Scientist: How does a small helical binder hold a surface where greasy leucine and methionine side chains lie among charged groups and exposed backbone? It has to cover the nonpolar parts without stranding the polar ones, which give up water when buried. The target here is a YafO family toxin from a type II toxin-antitoxin system in Pasteurellaceae.

The target sequence is: MRITLNADLVHFPHINKIAQGLAIFEMSGQQVYPEFLGHYGDLNNSSAARDSQLRKLHIALSKTDFELRTWQNCRGFNRTCDNFLIYVKHYMYDDYFQILDIVTPDAHKNIDKFIAVLVEKAEAFYQLNREQLDKLPFYSCKLKLLDEHLHLDKK

The starting minibinder, 64 residues long, is: SIDLDDRRDKQAAVIATVAVHEQIRAGADPADLPQFVQDHLRERGLRISRRRAEELVELARELL

A model of the two together, with the target as the first chain:
């Protein structure tokens, strides 16, 4: 399983840990949630987002996010906050994903402004063939590092 | 189908490793872990042999 990054995210804080956690989430069949990931959904608020199969996870990024009642008192799918991790799975080649953007703060209010750009990023990723995908820098998960993959600020 | 079988095995290993670690930290009896793994995975639509469950428990314990 390979988690690639849109070029805009290379310097995002903790992006390596975020990508590794996404790998765990998807490799487990969306059943294992790192502490910083929460509610999963498809972006179905427009036909363009649905057709590009944009995926959304709630993501805790700051101490304030982790302290929310909707995060601290909940587990996995039930965790909610106002930051979105937006990503796609390649429709043709299994095991290839790309993180397109992290929408923060006020993600619910701001997501509609980014849909057109997110769709463009998704479609550009879908244009890549297997050889091109194999040359992209990527993150994966390893069972021996599983504890590190589940936390942002530990170890 | 080969790719599907490999994906299911990787999925089972990740789920089992996390669950076994949680059980050990909660003080579970190691003798109960293979059956726990089989039951836990079965509830999630994943069927594995007793032998494979024992392998996954051993792997999870080595990773602690």

Colleague: At the start, binder helix 1 runs along target residues including M27, S28, Q31, V32 and L146, while helix 2 reaches Q31 and helix 3 meets L143 and K144. All the structures and effects we discuss are computed predictions, with no experiment behind them. Each step is compared with the parent, meaning the best design so far.

Scientist: What does Q11->E do in binder helix 1?

Colleague: It is predicted to destabilize the complex, so the parent stays. Q11 rests against target S28 and hydrogen-bonds to its backbone, whereas the glutamate variant has no reliable placement. Glutamate is similar in shape but lacks the amide NH2, so a lost hydrogen-bond donor is a plausible cause.

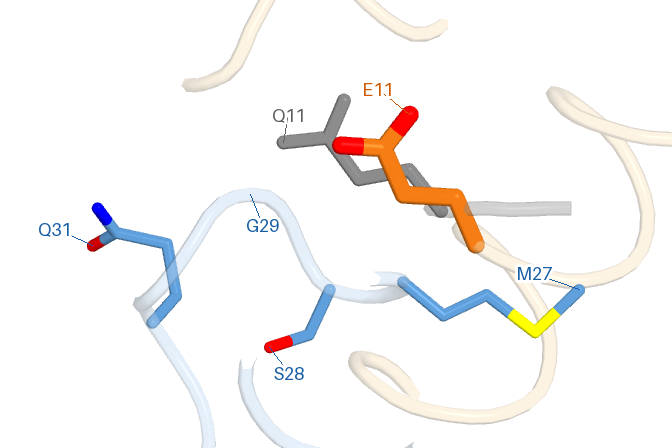
Binder Q11->E near target M27, S28, G29 and Q31, with the old side chain gray, the new one orange and target residues blue. Only one of the repeated predictions is pictured each time, with dashes for its possible hydrogen bonds; the discussion ignores those that don't recur across predictions.

Scientist: And R52->I, in helix 3?

Colleague: That mutation is predicted to stabilize the complex greatly, and it gives us a new parent. Neither side chain steadily touches the target. Elsewhere, binder L4 and A13 gain contact with target L143, and binder K10 gains a hydrogen bond to the backbone of target C141, while binder R44 loses its hydrogen bond to target Q31. Isoleucine may alter how the binder's helices settle, but local contacts do not explain the gain.

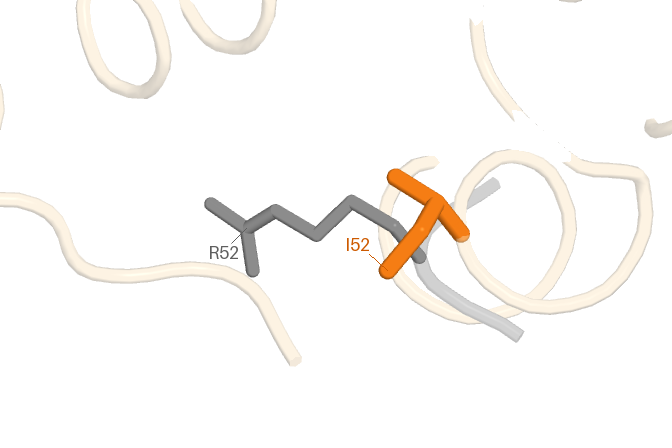
Binder R52->I, with no target residue close enough to be drawn.

Scientist: What about L59->I in the same helix?

Colleague: Predicted stability is essentially unchanged, and the parent keeps leucine. Either isomer only grazes target L143. Binder K10 picks up packing against target C141 while binder V14 loses contact with target L143, changes that may offset each other.

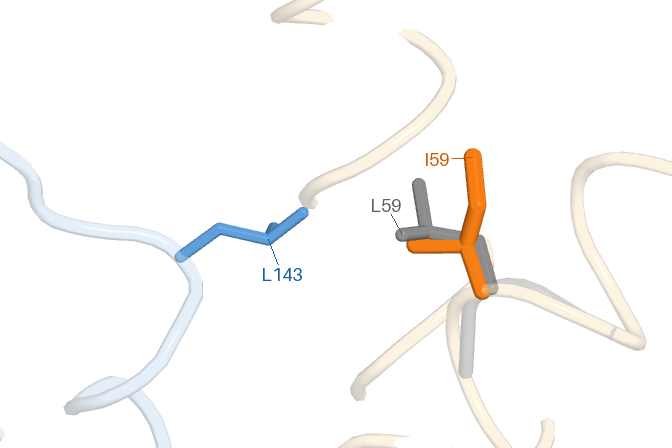
Binder L59->I beside target L143.

Scientist: How does Q11->L fare in helix 1?

Colleague: It is predicted to destabilize the complex severely and is dropped. Glutamine's packing and backbone hydrogen bond at target S28 give way to an uncertain binding arrangement. Leucine offers comparable bulk with no polar group, which suggests that filling the space is not enough.

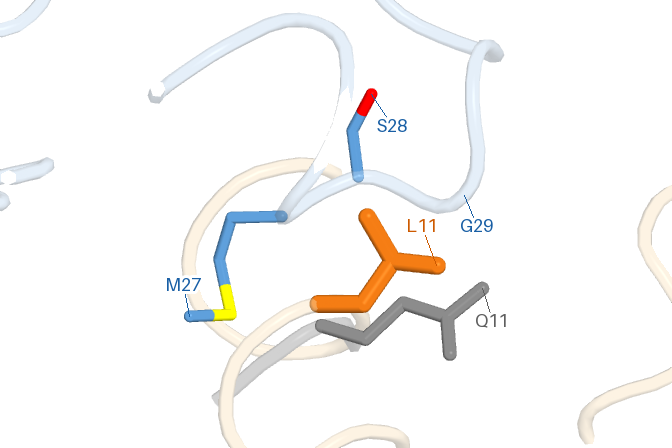
Binder Q11->L laid onto the earlier design's pose, with target M27, S28 and G29.

Scientist: One turn along that helix, what happens with V14->A?

Colleague: A large destabilization is predicted, so valine stays. In the parent, V14 nestles against target L143 and L146, but with alanine the binder cannot be placed with confidence. Trimming the side chain to a methyl group probably leaves this hydrophobic patch poorly filled.

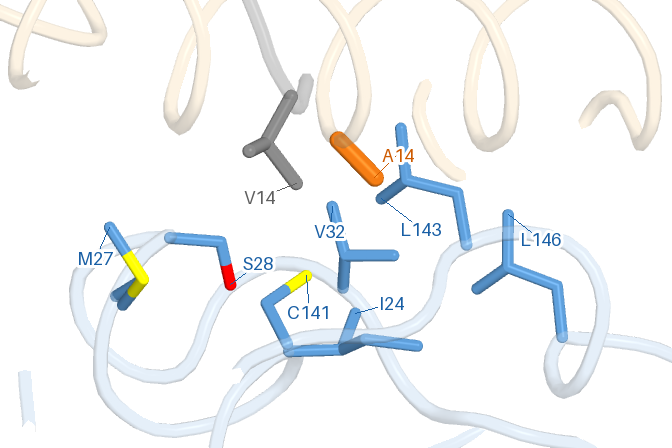
Binder V14->A among target I24, M27, S28, V32, C141, L143 and L146.

Scientist: And its neighbor, with I15->K?

Colleague: This is predicted to destabilize the complex strongly, and it is not kept. I15 lies against target S28 and Q31, while the lysine variant finds no convincing docked position. Although those target residues are polar, they apparently suit a compact nonpolar partner better than a long, charged one that is costly to take out of water.

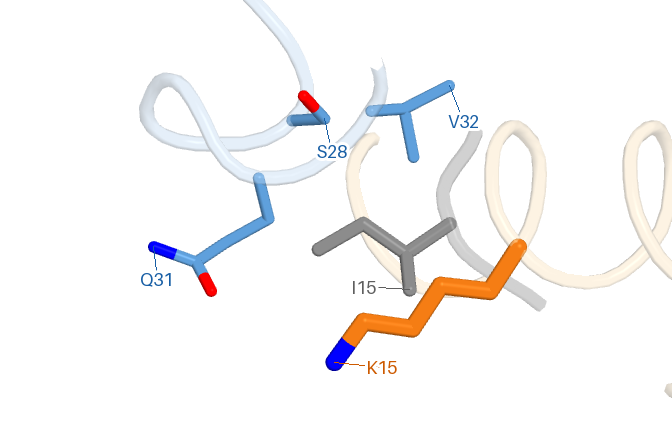
Binder I15->K with target S28, Q31 and V32.

Scientist: What comes of R25->H, toward the end of helix 1?

Colleague: The mutation is predicted to destabilize the complex, so arginine remains. R25 forms a salt bridge with target D147, and histidine makes no lasting target contact. Being shorter and mostly uncharged at neutral pH, it likely lacks both the reach and the charge for that carboxylate.

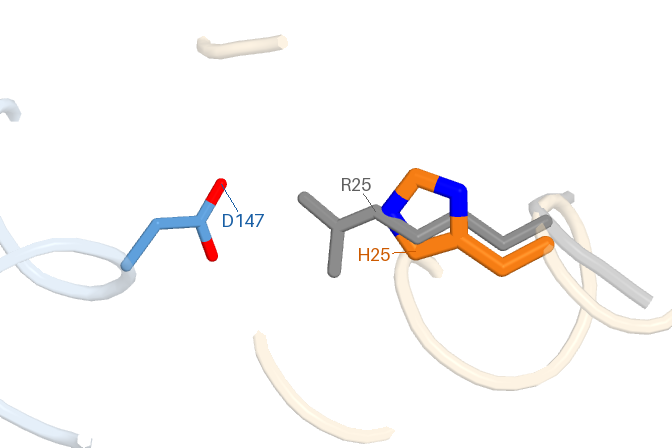
Binder R25->H and target D147.

Scientist: Over in helix 2, what does R44->Y do?

Colleague: Tyrosine there is predicted to destabilize the complex and is set aside. Both side chains lean on target Q31, but the variant loses the hydrogen bond from binder Q11 to the backbone of target S28. The rigid ring may nudge helix 1 out of position, so a mutation can keep its own contact while disturbing another.

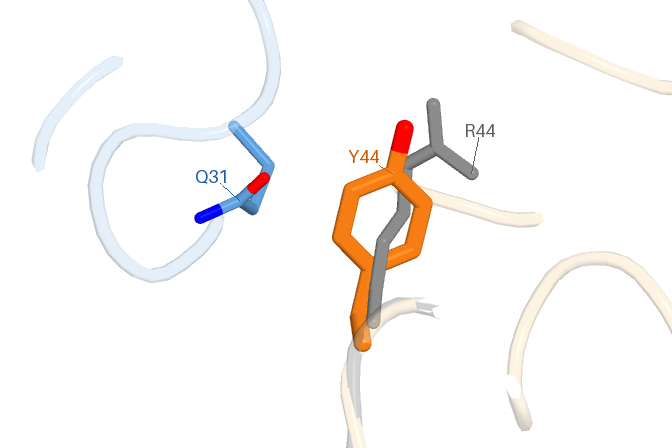
Binder R44->Y beside target Q31.

Scientist: What does Q11->E do now that the parent carries I52?

Colleague: Here it is predicted to destabilize the complex greatly, and Q11 is retained. The parent still packs and hydrogen-bonds at target S28, and the variant again has no dependable pose. Whatever I52 contributes, it does not seem to make up for losing the amide.

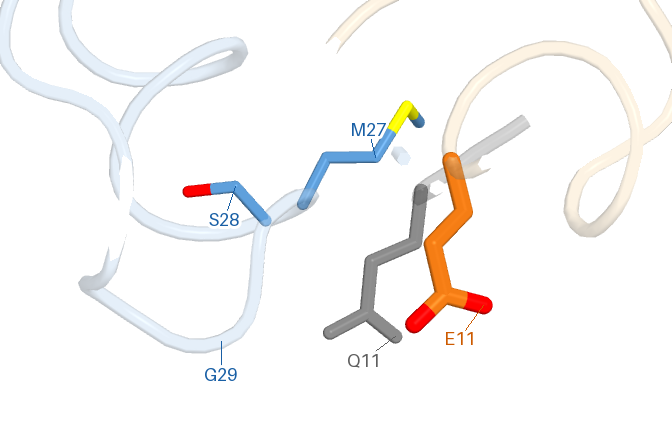
Binder Q11->E with target M27, S28 and G29.

Scientist: And Q11->D at the same position?

Colleague: Aspartate is also predicted to destabilize the complex sharply, leaving the parent as it is. No well-defined interface replaces glutamine's hold on target S28. Aspartate, glutamate and leucine differ in length or charge, but none normally donates a side-chain hydrogen bond. That fits the idea that glutamine donates one to a backbone carbonyl.

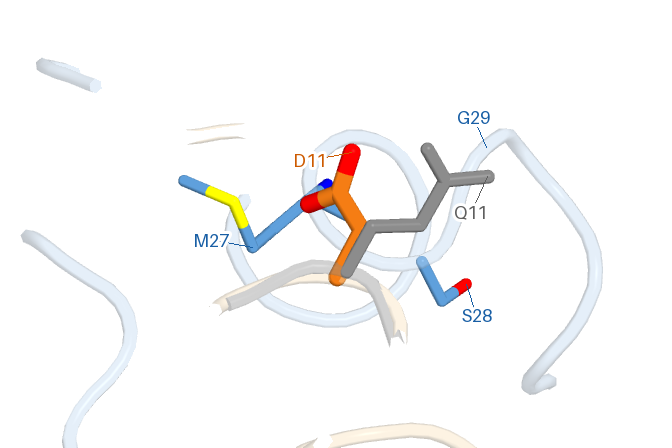
Binder Q11->D laid onto the earlier design's pose, with target M27, S28 and G29.

Scientist: How about V14->W in helix 1?

Colleague: It is predicted to destabilize the complex by a wide margin and is discarded. Valine fits against target L143 and L146, whereas the tryptophan variant's position is unresolved. The indole is probably too big. Taken with alanine, this suggests a space that tolerates neither much less nor much more than valine.

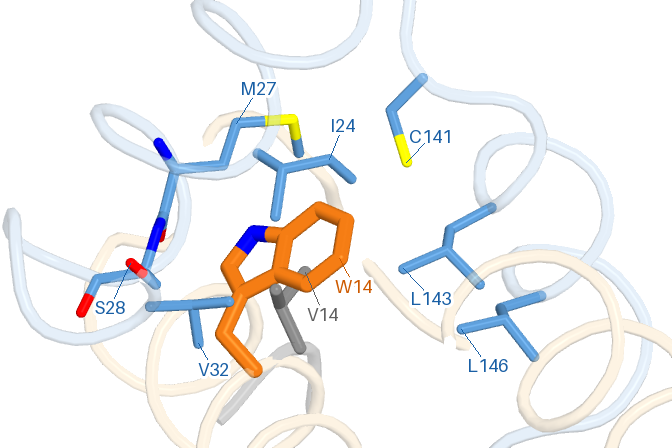
Binder V14->W among target I24, M27, S28, V32, C141, L143 and L146.

Scientist: Near the end of helix 3, what follows from L63->Y?

Colleague: This step is predicted to stabilize the complex, so Y63 joins I52 in the parent. Tyrosine touches the same target residues as leucine, L143 and K144. Its ring may cover the leucine and the lysine's carbon chain better while leaving its hydroxyl in water, though the unchanged partners do not establish why it helps.

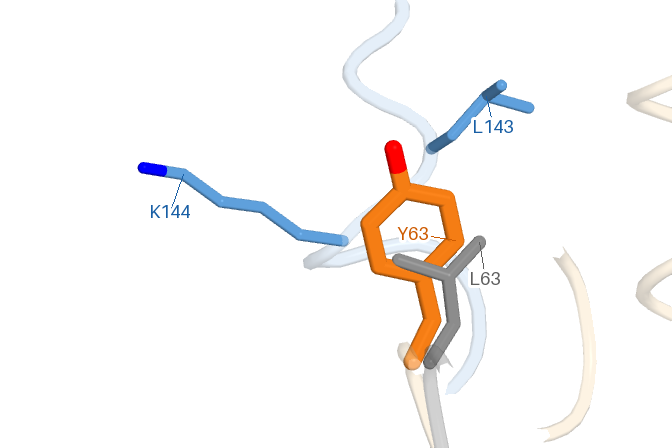
Binder L63->Y with target L143 and K144.

Scientist: Back in helix 1, what is the effect of K10->N?

Colleague: The prediction is a large destabilization, and lysine stays. Both residues contact target M27, but only lysine hydrogen-bonds to the backbone of target C141. Asparagine can donate hydrogen bonds too, so its shorter reach is a likely problem, perhaps along with the lost charge.

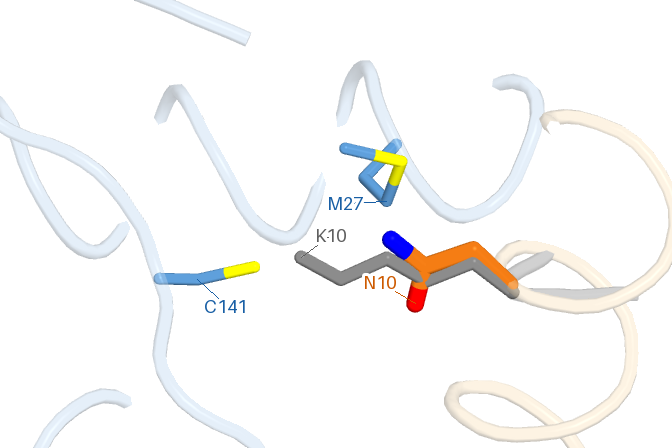
Binder K10->N with target M27 and C141.

Scientist: What does I15->L do in that helix?

Colleague: It is predicted to destabilize the complex and is not carried forward. Leucine keeps isoleucine's contact with target Q31 but loses S28, and binder V18 comes away from target L150. Since the two are isomers, shape seems to matter here as well as hydrophobicity. Isoleucine branches next to the backbone, which neither leucine nor lysine does.

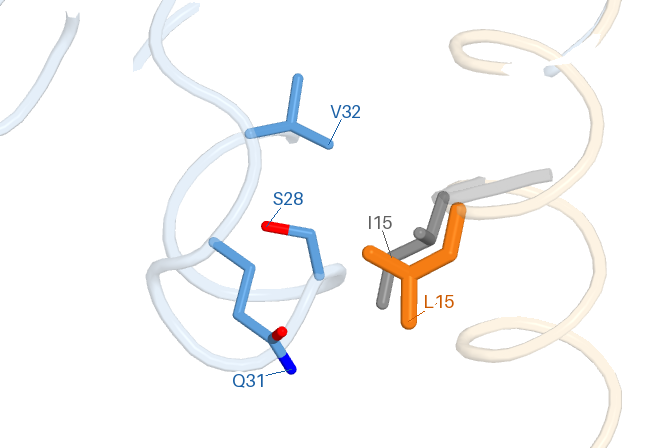
Binder I15->L with target S28, Q31 and V32.

Scientist: And T17->I, also in helix 1?

Colleague: Isoleucine is predicted to stabilize the complex, and I17 enters the parent alongside I52 and Y63. Threonine contacts target L146, while isoleucine spans both L143 and L146. Binder V14 also gains contact with target S28, and binder V18 with target L146. Replacing a hydroxyl with an ethyl group preserves the branching and probably suits these leucines better.

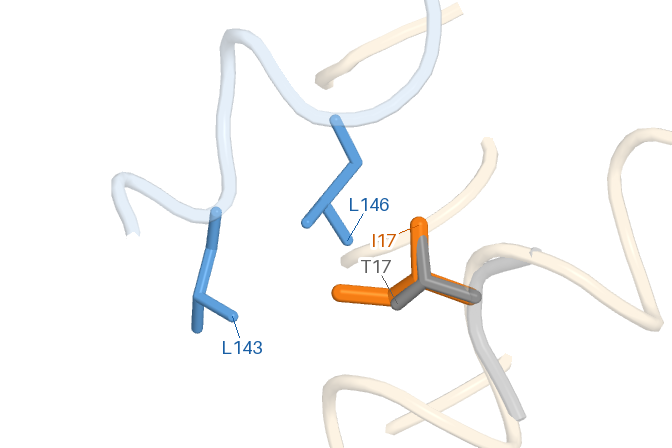
Binder T17->I with target L143 and L146.

Scientist: What happens with Y63->W in helix 3?

Colleague: That is predicted to destabilize the complex substantially, so tyrosine is kept. Tryptophan still lies against target L143 and K144, but binder K10 loses its hydrogen bond to the backbone of target C141. The larger ring system may shift the binder enough to break it. The same bond disappears with K10->N, which supports its importance without proving it.

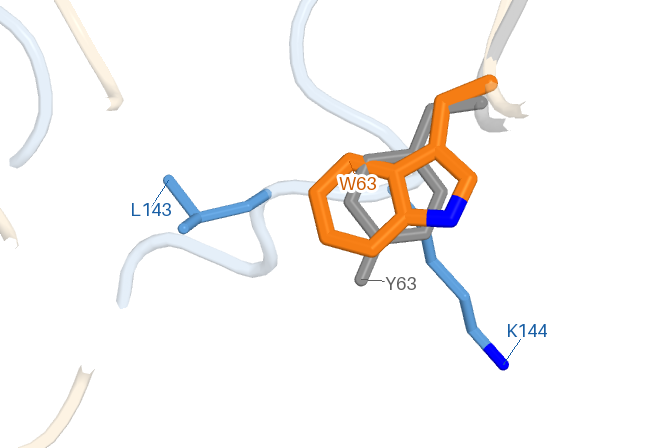
Binder Y63->W with target L143 and K144.

Scientist: With I17, I52 and Y63 in place, what does Q11->E do?

Colleague: Once more it is predicted to destabilize the complex severely, and the parent stands. Glutamine has its usual packing and backbone hydrogen bond at target S28, and glutamate yields no trustworthy arrangement. The added packing elsewhere apparently cannot substitute for this polar contact.

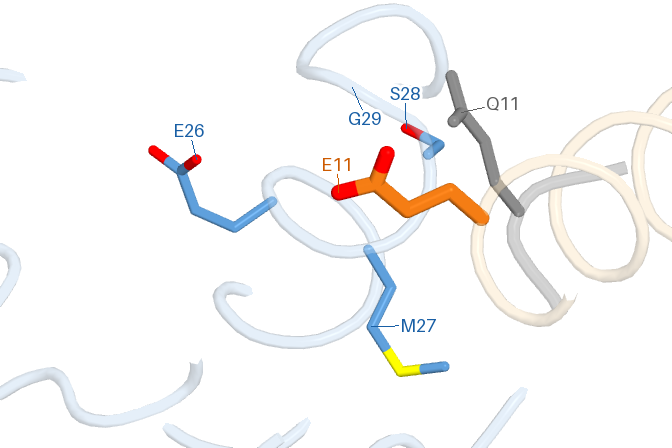
Binder Q11->E with target E26, M27, S28 and G29.

Scientist: Which design comes out best overall?

Colleague: The one carrying T17->I + R52->I + L63->Y. It is predicted to form a far more stable complex than the starting binder, with a confidently modelled interface.

Its sequence is: SIDLDDRRDKQAAVIAIVAVHEQIRAGADPADLPQFVQDHLRERGLRISRRIAEELVELAREYL

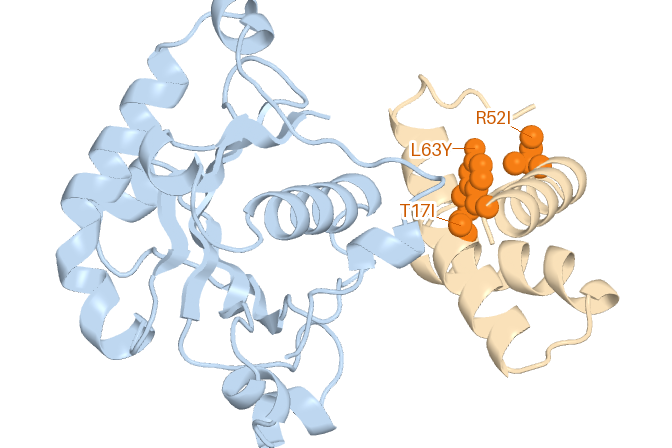
The whole final complex, with the target pale blue, the binder pale orange and side chains that differ from the start as orange spheres.

Scientist: So what does this target want from a binder?

Colleague: The predictions favor a closely fitted nonpolar face on helix 1. In the final model, binder V14 meets target M27, S28 and L146, and binder I15 meets target S28 and Q31. Binder I17 covers target L143 and L146, and binder V18, which is never varied, reaches target V32, L146 and L150. From helix 3, tyrosine at 63 is favored over target L143 and K144, and isoleucine at 52 helps without any steady target contact.

Around that face, they favor polar side chains with suitable reach: binder Q11 for the backbone of target S28, binder K10 for the backbone of target C141, and binder R25 for target D147. Binder R7 and H21 also pair with target D95 and D147, respectively, though no step probes them.

In the binder, the predictions argue against an acid or leucine at 11, alanine or tryptophan at 14, and lysine or leucine at 15. They also disfavor the shorter asparagine at 10 and histidine at 25, as well as tyrosine at 44 and tryptophan at 63, rings that keep their local contacts while a hydrogen bond to the target's backbone is lost elsewhere.